# Fitting a minibinder to a site of mixed charge and ring surfaces

How does a small protein cover a surface that is oily in one place and charged in the next? Burying nonpolar groups is usually favorable, but burying a charge without a partner is costly. The target, a protein of the polyketide cyclase / dehydrase and lipid transport family from Actinomycetes, poses this problem across a site where helices and strands mix basic, acidic and aromatic side chains.

Target sequence: MPDIDVVDSTWICARPAVVAAMVADPVNWRRWWPELDLLPDEWRGDRGMRWTVRADSSGNSGSMEVWLEPALDGVVLHYFLRLDAAGGRPMTRRRRVRLSDVHRRRAKRSFWALADQLDPGRWTRVGAPRG

Starting minibinder, 90 residues: MEEKEKRRWEIIDEVEKIFEEVMKEQGLTKEFRGEAGYRFIIFQLEAFVEAGIPLSSELINFDLDAKTLEELRKRFDELAEKLIEEAKKQ

All structures and binding effects here are computed estimates that only experiments could confirm. Each mutant is made from, and compared with, the best design so far, called the baseline.

## 1. R8→K

Suppose we can only afford mutants predicted to improve binding. Does R8→K qualify? It doesn't; predicted binding goes down.

In the binder's first helix, R8 lies against target W112 and forms a salt bridge with D116. Lysine touches target W112 and W123 but loses the bridge, and the binder shifts. Positive charge alone seems insufficient, perhaps because arginine's longer reach and flat tip suit this pairing of ring and acid.

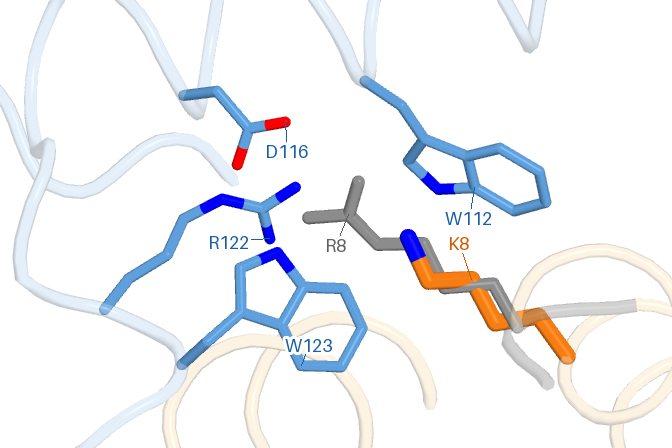
R8→K near target W112, D116, R122 and W123, with the old side chain gray, the new one orange and target residues blue. These views use one predicted model apiece and draw its polar contacts as dashes; the text follows the consensus of the predictions, so the two can differ.

## 2. E50→W

Is the E50→W mutant predicted to be the better binder? No, it is predicted to be comparable.

E50, in the binder's third helix, touches target W11 and pairs with R122. Tryptophan gives up W11 and the salt bridge to lie against R122, W123 and V126. The new packing may simply offset what is lost, and the baseline stays.

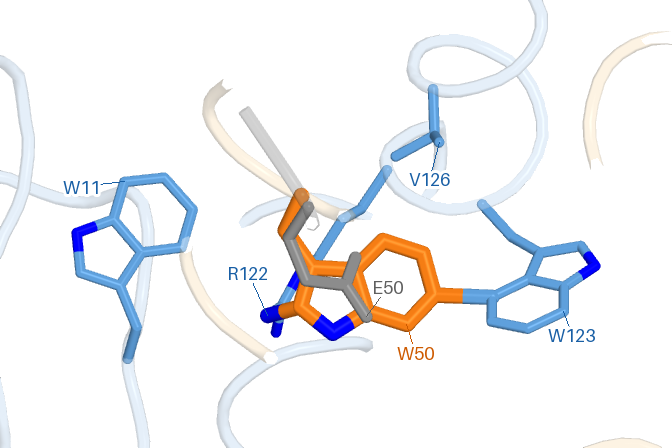
E50→W with target W11, R122, W123 and V126.

## 3. W9→G

What does W9→G do to complex formation? It is predicted to disfavor it strongly.

The first helix rests W9 against target R104, R105, K108 and W112. Its broad ring suits the long hydrocarbon stems of these basic residues. Glycine removes that surface and can also loosen a helix. No reliable bound arrangement emerges.

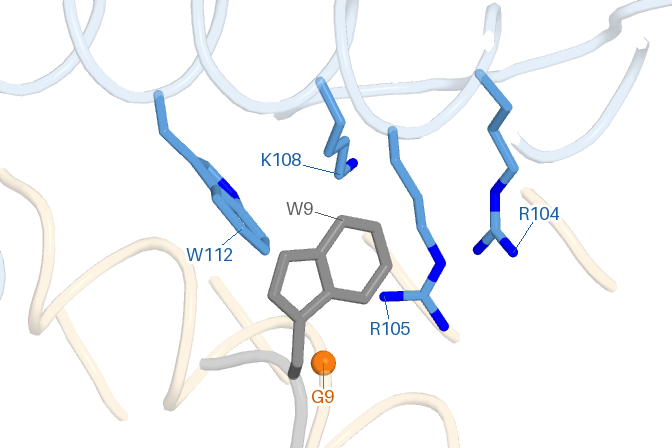
W9→G laid onto the earlier pose, beside target R104, R105, K108 and W112.

## 4. F48→M

How does F48→M fare against the baseline? About equally, by prediction.

F48 in the third helix touches target L72. Methionine makes no lasting contact, but binder F43 now reaches L72, which may compensate. The baseline keeps its phenylalanine.

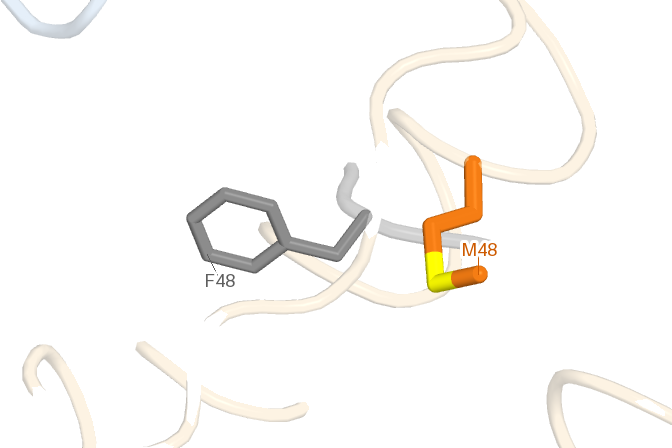
F48→M with the old binder laid onto the new pose and no target residue close enough to draw.

## 5. E46→L

Does E46→L earn a place in our budget? It doesn't; predicted binding is flat.

E46, also in the third helix, forms a salt bridge with target K108 and a hydrogen bond to W112. Leucine can do neither and only grazes K108. The binder shifts, bringing its F43, A47 and A51 against target R104, S9 and W11, respectively, which plausibly balances the loss.

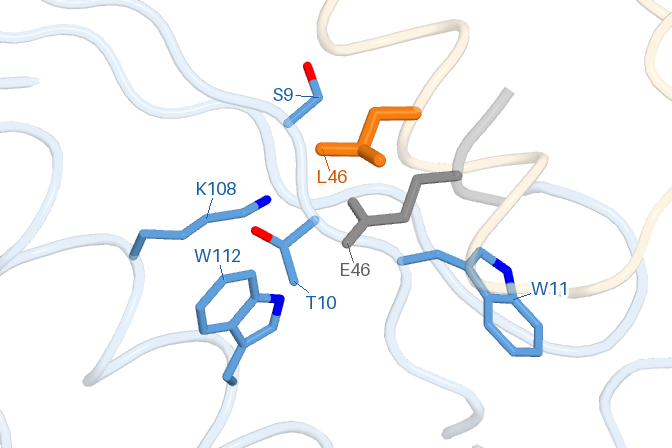
E46→L with target S9, T10, W11, K108 and W112.

## 6. W9→I

Is W9→I predicted to bind better than the baseline? No, it is predicted to be far worse.

Isoleucine is hydrophobic, yet as with glycine, the model finds no convincing complex. A compact, branched side chain probably cannot span target R104, R105, K108 and W112 as the flat tryptophan does.

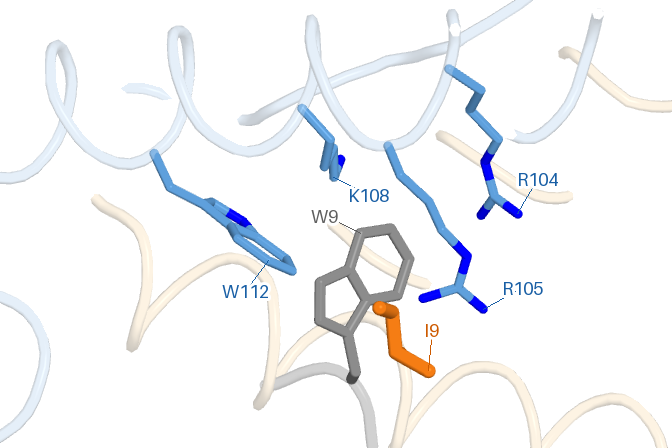
W9→I laid onto the earlier pose, beside target R104, R105, K108 and W112.

## 7. F43→A

What would you expect F43→A to do to complex formation? It is predicted to favor it.

F43 extends from the third helix to target S9 and V76. Alanine sits against D8 and S9 in a shifted pose, while binder I84 loses touch with target V126. The smaller side chain may let the helix settle more comfortably on the strand. This mutant becomes the baseline.

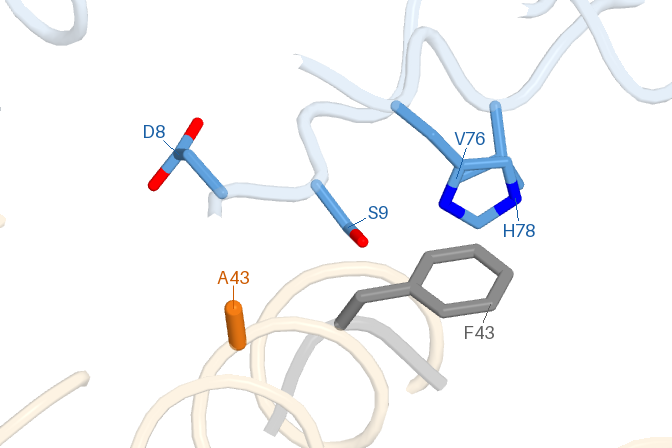
F43→A with target D8, S9, V76 and H78.

## 8. W9→E

How does W9→E compare with this baseline? It fares far worse in the prediction.

Here binder W9 lies against target R105, K108 and W112. An acid might seem a natural partner for the basic residues, but no dependable pose results. Glycine, isoleucine and glutamate all lack a broad ring, which is the likeliest common explanation.

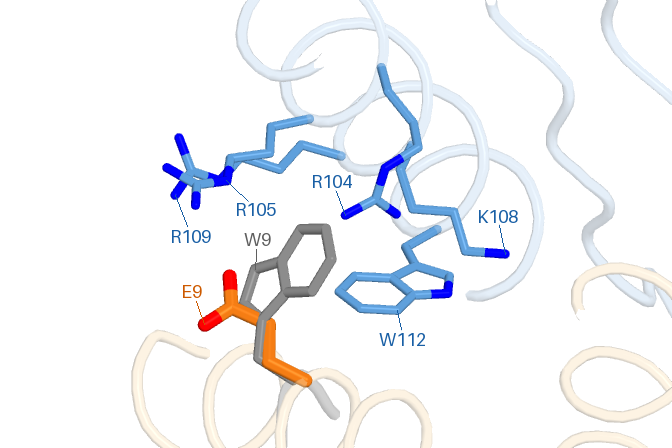
W9→E with target R104, R105, K108, R109 and W112.

## 9. R8→L

Would R8→L be worth paying for? No; predicted binding falls.

Leucine packs against target W112, W123 and V126 but cannot pair with D116. The binder moves, gaining contacts along the strand from target V7 to W11, while its K4 also loses D116. As with lysine, added nonpolar contact does not appear to repay the missing salt bridge.

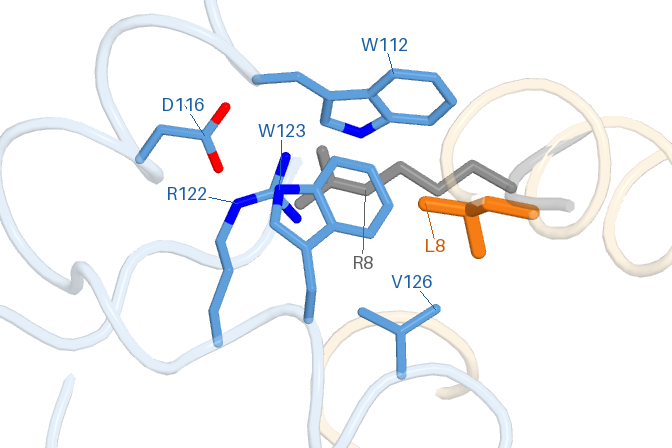
R8→L with target W112, D116, R122, W123 and V126.

## 10. K4→Q, E50→K, A51→V and K88→E

Do K4→Q, E50→K, A51→V and K88→E together make a better predicted binder? No, a worse one.

In the first helix, Q4 loses the salt bridge to target D116. In the third, K50 trades a backbone hydrogen bond with target R122 for one with V126 and touches W123, while V51 keeps alanine's contact with W11. Position 88, in the fourth helix, has no stable contact either way. The lost bridge is a plausible cause, but the pose also shifts and no single replacement can be blamed.

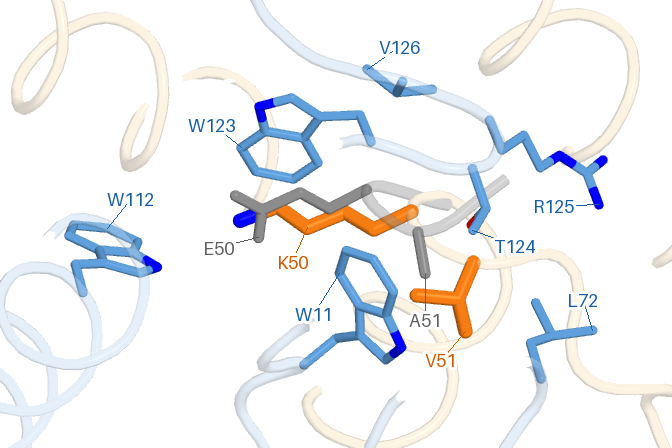
E50→K and A51→V with target W11, L72, W112, W123 and V126.

## 11. E58→Y

How should E58→Y affect complex formation? The prediction is that it favors it.

Binder E58 sits in a loop with no persistent target contact. Tyrosine reaches target A71 as the pose adjusts. Its ring probably extends the interface over a small nonpolar patch that offers glutamate little. Y58 joins the baseline.

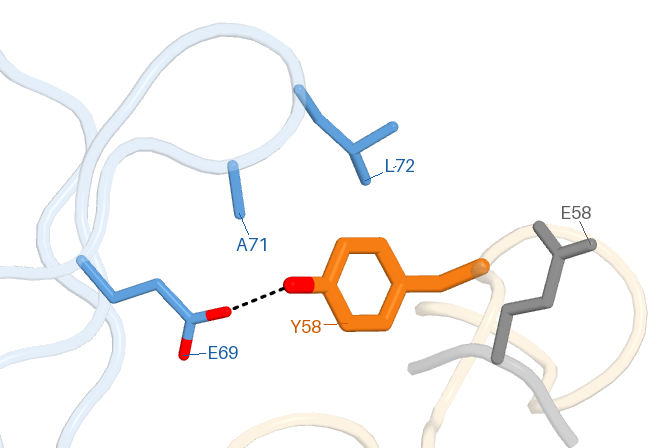
E58→Y with the old binder laid onto the new pose, near target E69, A71 and L72.

## 12. Q44→K

How does Q44→K fare against the target? It is predicted to fare better than the baseline.

Q44 in the third helix lies against target H78. Lysine keeps that contact and adds a salt bridge to E69, while binder W9 regains target R104. Gaining a charge partner without sacrificing packing is the likely benefit, and K44 is carried forward.

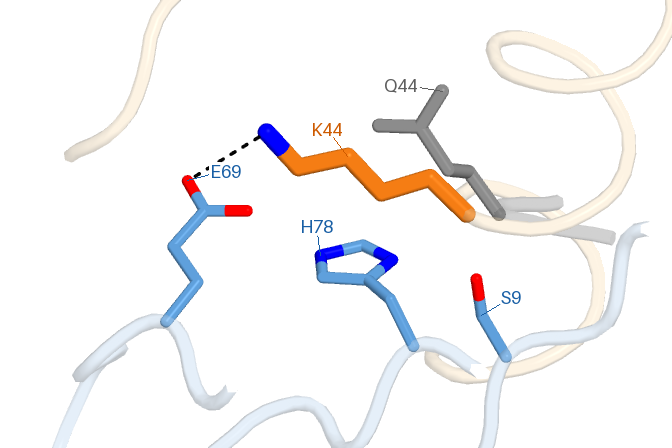
Q44→K with target S9, E69 and H78.

## 13. A36→L

Does A36→L make the cut on a tight budget? It doesn't; predicted binding is about level.

A36, in the third helix, does not consistently reach the target, and leucine only brushes target V7 and R82. Elsewhere, binder Y58 gains target L72 while binder F48 loses W11. The extra bulk seems too peripheral to matter, so alanine stays.

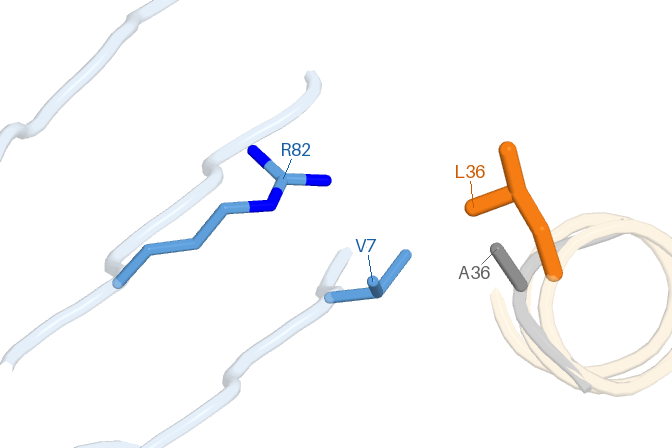
A36→L with target V7 and R82.

## 14. R8→Y

Is R8→Y predicted to improve on the baseline? No, it is predicted to be much worse.

Binder R8 now touches target W112 and W123 while pairing with D116. Tyrosine offers a ring but no positive charge, and no credible complex is found. Like lysine and leucine, it presumably cannot reproduce arginine's bridge, and its rigid bulk may deepen the penalty.

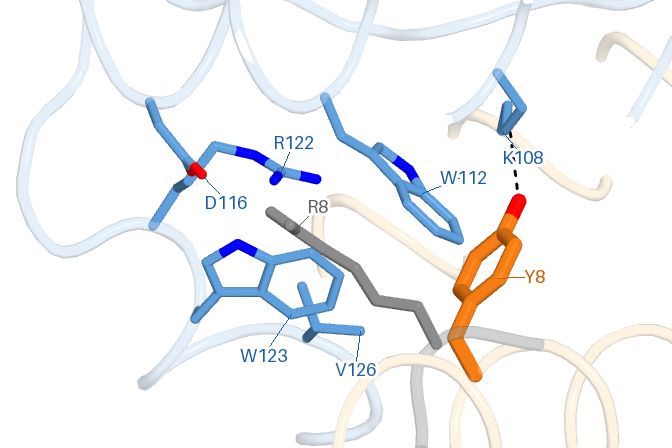
R8→Y with target K108, W112, D116, R122, W123 and V126.

## 15. T29→L, F48→L, P54→F and S57→K

What do T29→L, F48→L, P54→F and S57→K jointly do to complex formation? They are predicted to favor it.

Position 29, in the second helix, makes no regular target contact before or after. F48 packs against target W11, A71 and V76, whereas L48 only skims W11 and V76. In the binder loop, F54 makes a new, faint contact with target R130, and K57 brushes L72 as serine did. These contacts do not explain the gain, and no one replacement can take credit. All four enter the baseline.

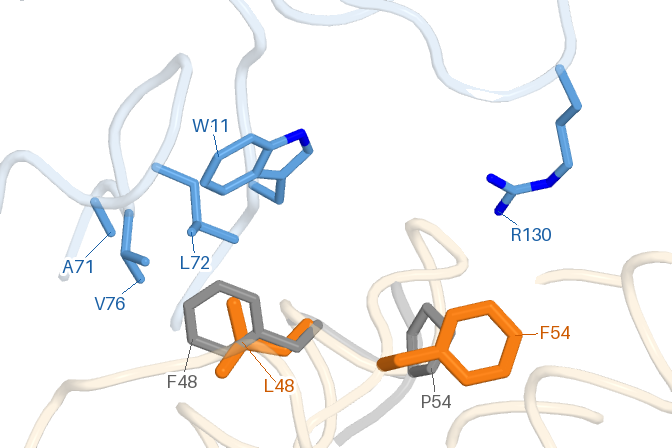
F48→L and P54→F with target W11, A71, L72, V76 and R130.

## 16. E35→S

How does E35→S measure up to the baseline? It is predicted to fare about equally.

Neither glutamate nor serine at this binder loop position holds a target contact, so removing the charge probably leaves the interface undisturbed. E35 stays.

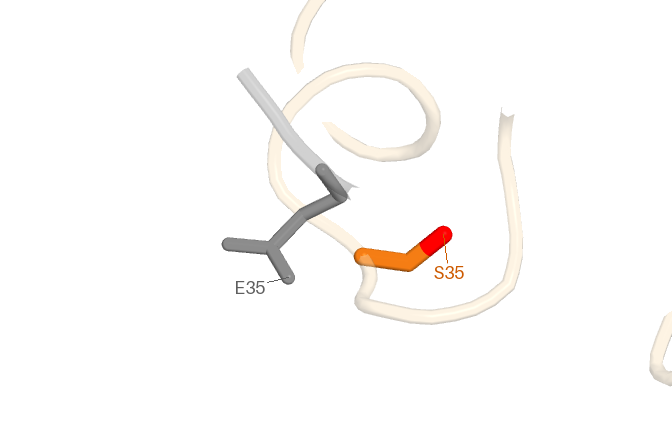
E35→S, with no target residue close enough to draw.

## What this target wants from a binder

The best design is mutant 15, carrying T29→L, F43→A, Q44→K, F48→L, P54→F, S57→K and E58→Y. It is predicted to bind far better than the start, with a confidently modelled interface.

Final sequence: MEEKEKRRWEIIDEVEKIFEEVMKEQGLLKEFRGEAGYRFIIAKLEALVEAGIFLSKYLINFDLDAKTLEELRKRFDELAEKLIEEAKKQ

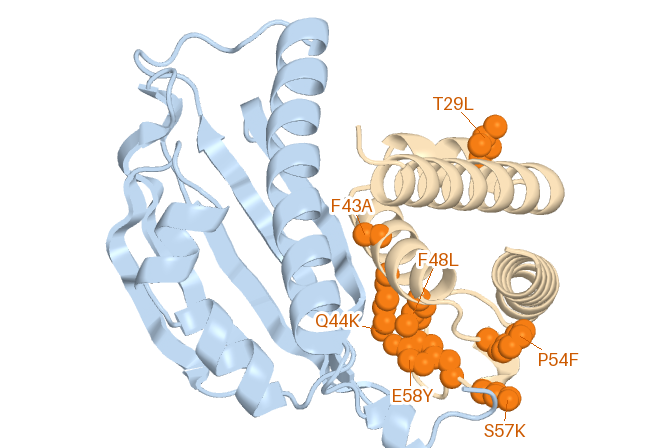
The final complex, with the target pale blue, the binder pale orange and side chains that differ from the start as orange spheres.

Against the target's helices, the predictions favor tryptophan at binder position 9, spread across R104, R105, K108 and W112, and arginine at position 8, joining W112 to D116. In the final model, binder K4 also pairs with target D116, E5 with R109, and E16 and E46 with R104, although E46 proved replaceable in an earlier baseline.

Against the strands, the predictions favor a small residue at binder position 43, a lysine at 44 that reaches target E69, and a tyrosine at 58 beside target A71 and L72. Binder F40, never varied, covers target V7, W67, H78 and F80.

The predictions argue against replacing W9 or R8, even with a similarly hydrophobic or similarly charged residue. They also give little reason to add bulk where it only grazes the target or trades away a salt bridge.